Engineer: The target is a UPF0160 protein from Strongyloidea, with this sequence: MVGVIGTHNGKFHCDEVLACYMLKRLNQFRDYSVVRTRDPATLDTCDIVVDVGAVYDHSKKRYDHHQKEFNETMQTLSILDFNTKLSSAGLVYAHYGRQLVAEVLLEMVGILYRKLYETFVEAVDAIDNGIPAYDGIPRYHVSGGLSGRVGHLNPHWNEVNPNPDERFQQAMELAGGLLFSHKNH

The starting minibinder is: PSEAEKARIIQQIEDTFDDGKRISARVGVVLAEYAASGAEALARELKRLQAMLVADFMRVMDLLEELRQ

A model of the two together, with the target as the first chain:
Amino acid sequence: MVGVIGTHNGKFHCDEVLACYMLKRLNQFRDYSVVRTRDPATLDTCDIVVDVGAVYDHSKKRYDHHQKEFNETMQTLSILDFNTKLSSAGLVYAHYGRQLVAEVLLEMVGILYRKLYETFVEAVDAIDNGIPAYDGIPRYHVSGGLSGRVGHLNPHWNEVNPNPDERFQQAMELAGGLLFSHKNH
Amino acid sequence: PSEAEKARIIQQIEDTFDDGKRISARVGVVLAEYAASGAEALARELKRLQAMLVADFMRVMDLLEELRQ
Repeated sequence: MVGVIGTHNGKFHCDEVLACYMLKRLNQFRDYSVVRTRDPATLDTCDIVVDVGAVYDHSKKRYDHHQKEFNETMQTLSILDFNTKLSSAGLVYAHYGRQLVAEVLLEMVGILYRKLYETFVEAVDAIDNGIPAYDGIPRYHVSGGLSGRVGHLNPHWNEVNPNPDERFQQAMELAGGLLFSHKNH
Repeated sequence: PSEAEKARIIQQIEDTFDDGKRISARVGVVLAEYAASGAEALARELKRLQAMLVADFMRVMDLLEELRQ
């Protein structure tokens, strides 16, 4: 039987899209189907669950970050020295990112694993966690431009482009459609 | 791929990383503004930046696959 990845049934969010993309790019999970649900009984039957279910447990392949006591980072996992709170994308990358790079270009794993997290995935994690500024204060992420900068830098930064929200939603639905079928299209 | 093709792919990978660095720096600015105000327009901008980072990540993976072949 082909395995199953379970995730939530709401609108596509970037972190679940990236998480599912990474998993399905791996040879061992390439043929897994994606089920979009919040039903606990259905999720319990899934081989992997991302971004729903309120459990982080790698031994059971459960990768949610919404539970109140969740505070894991690359540093708390002893994998990399970044203190940004992990999202489901970051959790999947933490455990599978080396394999992801190795399946494509083995000789570059040592350089690319850190660089991809630092450049792309850390910011995705930070945004998805809703940026609870006071939760990040002691471990406040200074890499990737997520530092606690003083004051309001530019409150009118986006006043020229009246359509960014529509283009954002279209980009999200396009990215989700590229990785798996979805019912909210 | 030929050596010339590999050089072009590597340049595209580097360009994509440079774009990611610019987006991540912008994320830091917008996150600080959002933490101060909670403005919905800033949250929408953060989601747009997040989508761009995901697209760049996927592009790097595709380019690496092309380089391998």

Analyst: All structures and binding effects here are predicted by computation, not measured.

Engineer: What does M58→Q do in the binder's second helix?

Analyst: It gives a poorer predicted binder, so M58 stays. Both side chains lie against target Y21, though the pose shifts. A polar amide probably suits that aromatic ring less well than methionine.

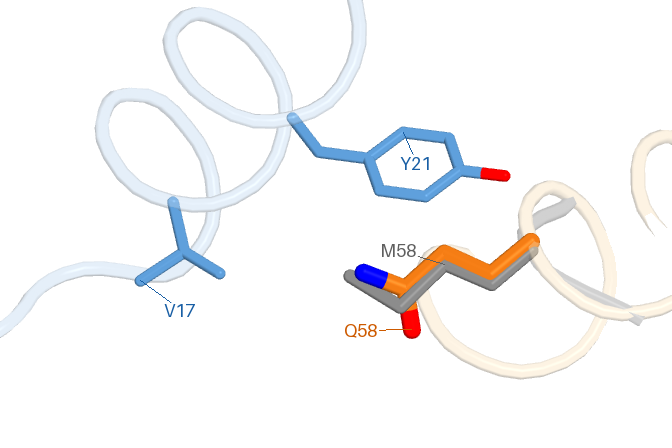
M58→Q near target V17 and Y21, with the old side chain gray, the new one orange and target residues blue. The close-ups each come from a single predicted structure, whose polar contacts are dashed; some don't hold up in repeat predictions, and the text doesn't count them.

Engineer: And R48→E, on the same helix?

Analyst: The calculation has no real preference, and R48 remains. Neither residue holds a lasting target contact, which may be why reversing the charge matters little.

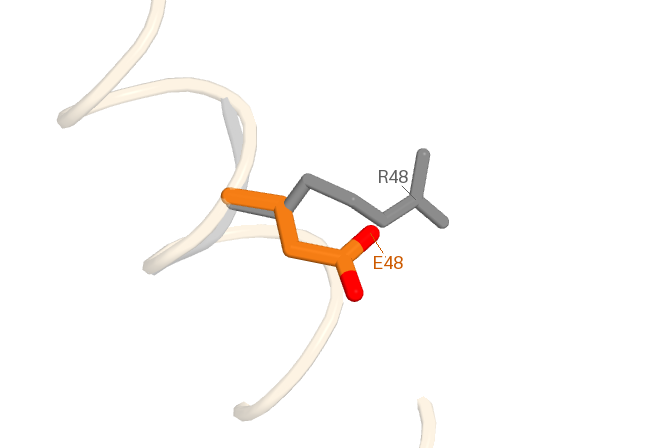
R48→E, with no target residue close enough to draw.

Engineer: What about G20→H in the first helix, with R68→V?

Analyst: The pair is strongly disfavored, with no reliable pose. G20 only grazed target T119 and F120, while R68 touched target V104 and hydrogen-bonded to its backbone. Histidine may crowd the interface and valine cannot make that side-chain bond, but this variant cannot separate the effects.

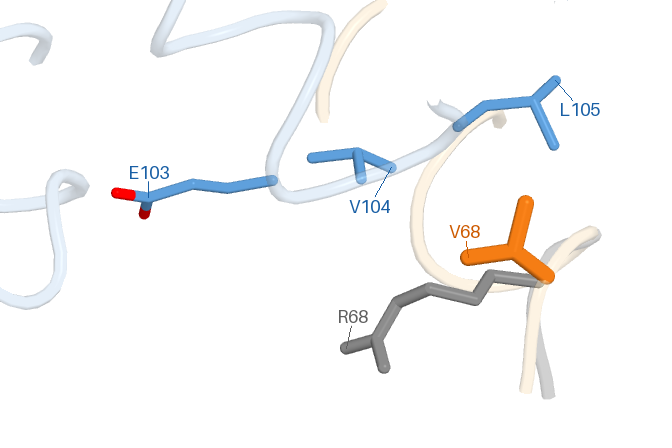
R68→V beside target E103, V104 and L105.

Engineer: How does F17→N fare, in the first helix?

Analyst: The modelled interface deteriorates sharply. The phenylalanine nestled among target L112, K115, L116, T119 and F120. Asparagine offers just a hydrogen bond to T119 in a shifted pose, apparently a poor trade for burying a large ring.

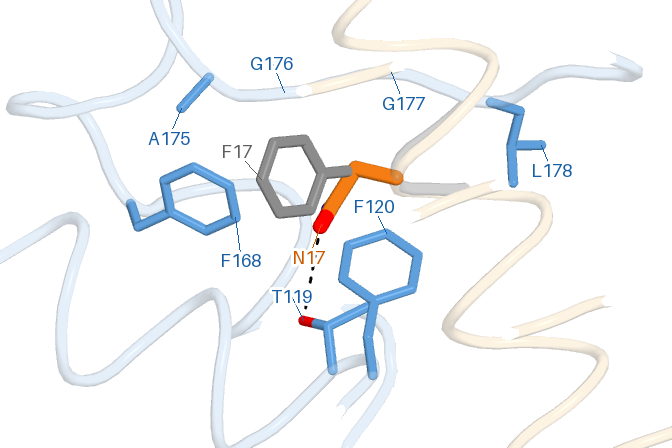
F17→N with target residues including T119, F120 and F168.

Engineer: Suppose we combine K6→R and A7→P, near the binder's start?

Analyst: That is a better predicted binder and becomes the working design. The pose moves, but neither position touches the target consistently before or after, so contacts don't explain the gain.

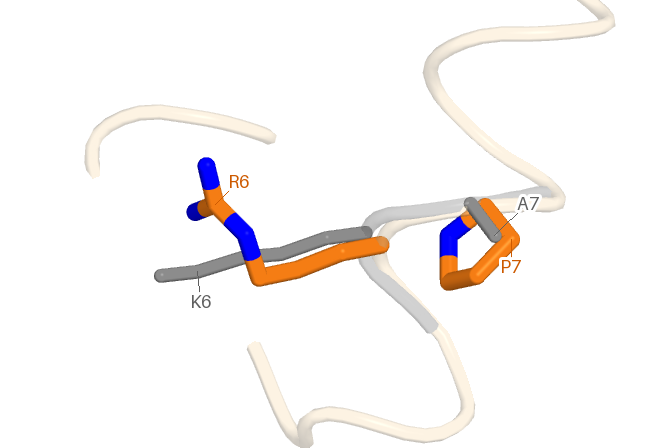
K6→R and A7→P, with no target residue near enough to show.

Engineer: What happens with V27→I, V54→P and D56→Q?

Analyst: The calculation heavily disfavors them. Position 27 keeps target I127 but loses A123, position 54 keeps target C14 but loses L18, and position 56 stays against target F120. Binder L31 also leaves target A126. Proline could distort the second helix, though its share of the damage is unknown.

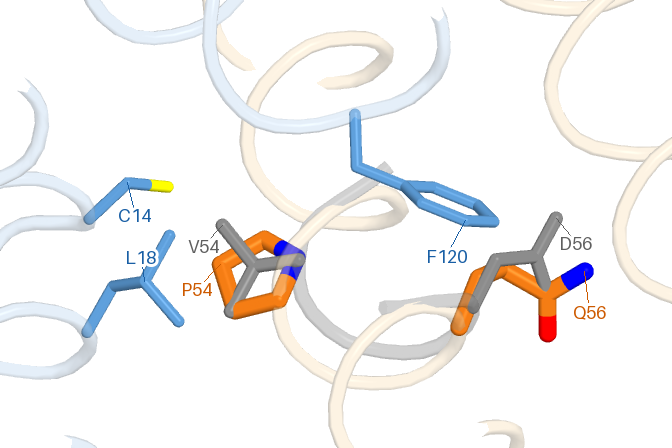
V54→P and D56→Q with target C14, L18 and F120.

Engineer: And K21→S, E65→T and R68→A together?

Analyst: The modelled interface improves, and all three join the working design. Serine removes a positive charge near target K115 and brushes T119. Threonine hydrogen-bonds to target R25, which E65 scarcely reached in the preceding design, and alanine still meets target V104. Binder M61 loses some packing against R25. Less repulsion and the new bond may both help, but neither is isolated.

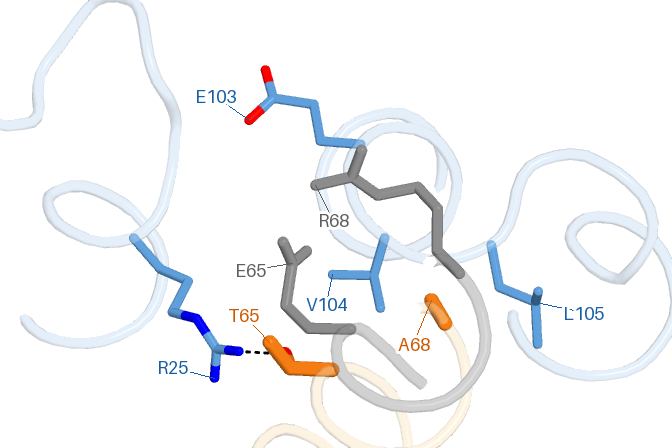
R68→A and E65→T with target R25, E103, V104 and L105.

Engineer: What does L46→H do, in the second helix?

Analyst: It makes a far poorer predicted binder, without a dependable pose. Leucine rested on target I127 and I131, a greasy patch that likely suits a polar ring badly.

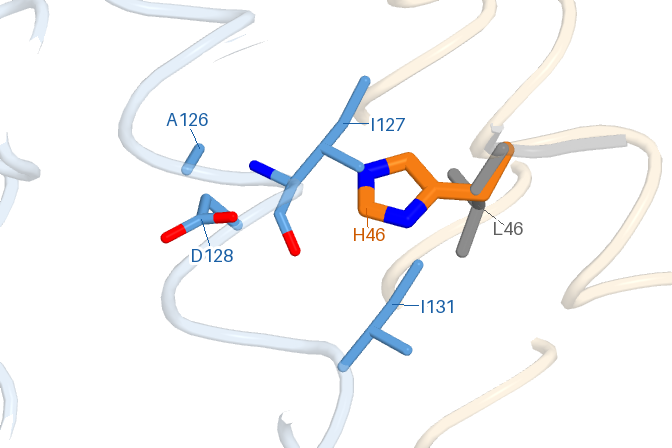
L46→H near target A126, I127, D128 and I131.

Engineer: How about R22→I, R48→H and F57→Y?

Analyst: They are strongly disfavored, and the binder cannot be placed with confidence. R22 had no persistent contact, while R48 formed a salt bridge with target D165 in the working design. F57 sat among target L18, Y21, M22, Y93, L100, L116, F120 and V121. An added hydroxyl may fit that largely nonpolar pocket poorly, but the other mutations could contribute.

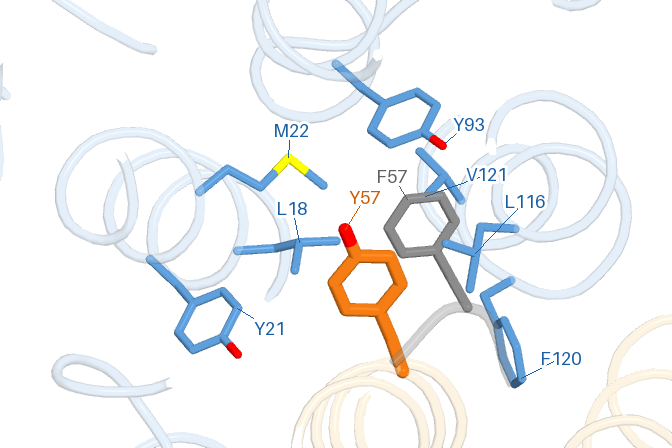
F57→Y among target residues including L18, Y21, M22 and F120.

Engineer: And R48→S by itself?

Analyst: The calculation favors it, so it enters the working design. The bridge to target D165 disappears, and serine only skims target F168. As the pose shifts, binder D19 and M52 also lose their contacts with target R167. These losses don't explain the gain, but they suggest the salt bridges were dispensable.

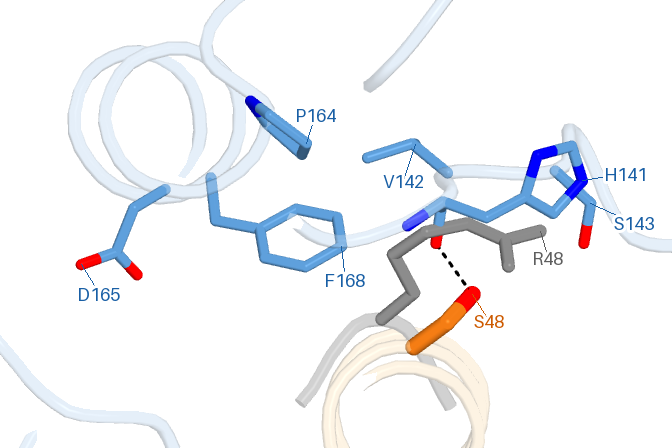
R48→S near target residues including D165 and F168.

Engineer: What comes of Y34→Q in the first helix, plus L49→I in the second?

Analyst: Predicted binding is essentially unchanged, and neither is kept. Glutamine gives up tyrosine's contacts with target I131 and P132, while isoleucine settles against target I127, which leucine hardly reached. Binder L31 gains target G130 and binder M61 regains target R25, but binder V27 loses target A123. The gains and losses may cancel.

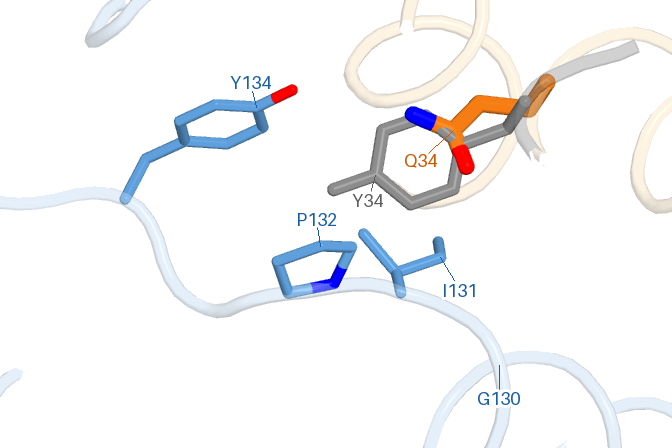
Y34→Q beside target G130, I131, P132 and Y134.

Engineer: What about F57→N?

Analyst: The modelled interface deteriorates severely, leaving no trustworthy pose. A small amide presumably cannot fill the pocket around target L18, M22 and F120 as phenylalanine does. This time the loss belongs to position 57 alone.

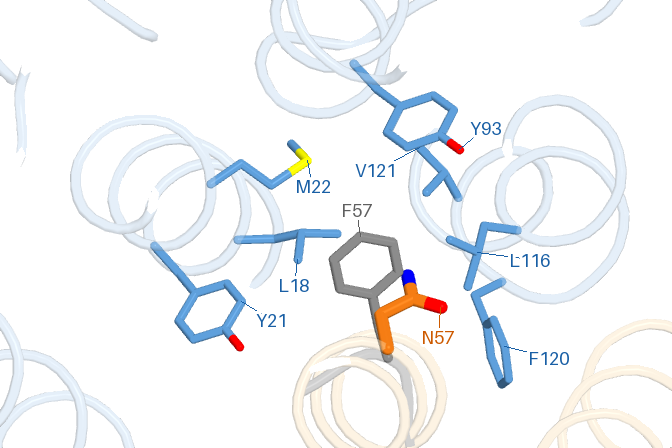
F57→N among target residues including L18, M22, L116 and F120.

Engineer: And M58→F with M61→E, further along that helix?

Analyst: This is a much poorer predicted binder, with its placement uncertain. Both methionines lay against target Y21, and M61 also touched target L100 and made a backbone hydrogen bond with target R25. Glutamate may put charge on a nonpolar surface, or phenylalanine may be too bulky.

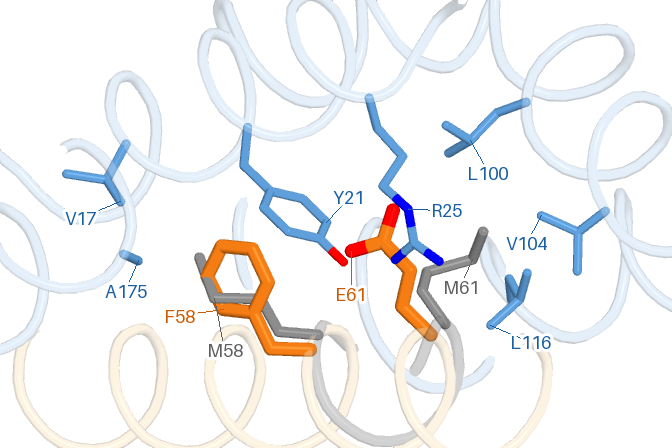
M58→F and M61→E near target residues including Y21, R25 and L100.

Engineer: How does G20→Y do alone?

Analyst: It is strongly disfavored, and no convincing pose emerges. Glycine's light touch on target T119 and F120 probably reflects a close approach of the helices, with no room for a ring.

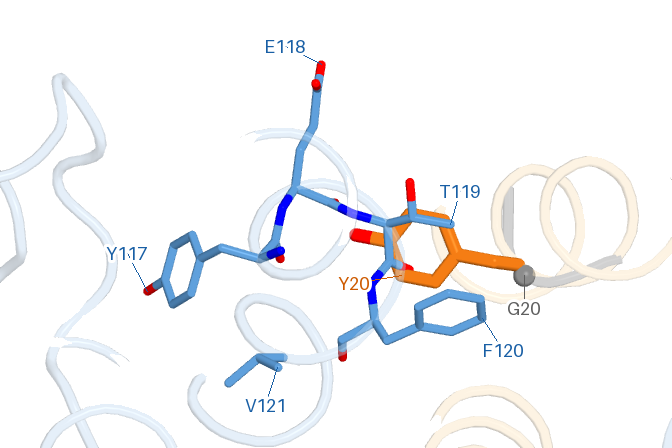
G20→Y beside target Y117 through V121.

Engineer: What about D19→F, G20→S and L53→I?

Analyst: The result is a far poorer predicted binder, lacking a reliable pose. D19 had no stable contact, and L53 fitted against target F120, A123 and V124, where isoleucine's branching may be awkward. Even serine might crowd position 20, although this combination cannot establish that.

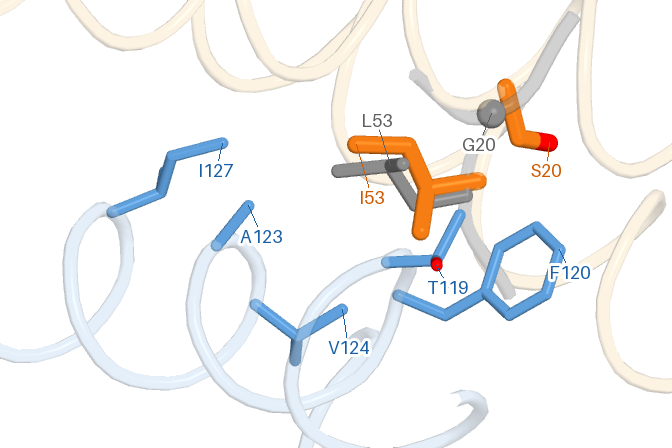
L53→I and G20→S with target T119, F120, A123, V124 and I127.

Engineer: And L42→D, in the second helix?

Analyst: The modelled interface deteriorates greatly, so leucine stays. Neither residue steadily touches the target, but the pose shifts and binder K47 loses target I131. Direct contacts explain little here; aspartate may unsettle the binder's own fold.

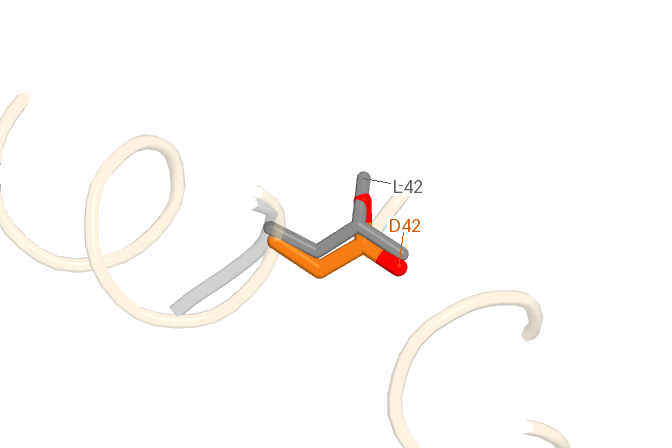
L42→D, with no target residue within drawing range.

Engineer: Which design comes out best overall?

Analyst: The one carrying K6→R, A7→P, K21→S, R48→S, E65→T and R68→A. It is a far better predicted binder than the start, with a confidently modelled interface. Its sequence is: PSEAERPRIIQQIEDTFDDGSRISARVGVVLAEYAASGAEALARELKSLQAMLVADFMRVMDLLTELAQ

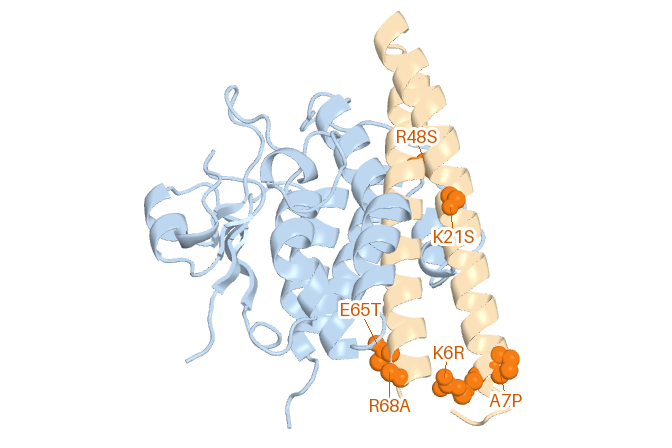
The final complex, with the target pale blue, the binder pale orange and side chains that differ from the start as orange spheres.

Engineer: What does this target want from a binder?

Analyst: The predictions favor a hydrophobic face spread over two helices. Binder F57 fills the pocket around target L18, M22 and F120, F17 covers target L112 and L116, and L46 meets target I127 and I131. Each fares much worse with the polar replacement tried on its own. Binder V27, L53, V54, M58 and M61 extend that nonpolar face, though only M58 is tested singly.

Polar contacts in the model include binder S24 and Q50 bonding to the backbones of target T119 and V124, and binder D62 and T65 engaging target R25. At the edges, the calculation favors serine at binder position 48 and, as a group, small uncharged residues at 21, 65 and 68. It argues against bulk at binder position 20, aspartate at 42 and, less certainly, proline at 54.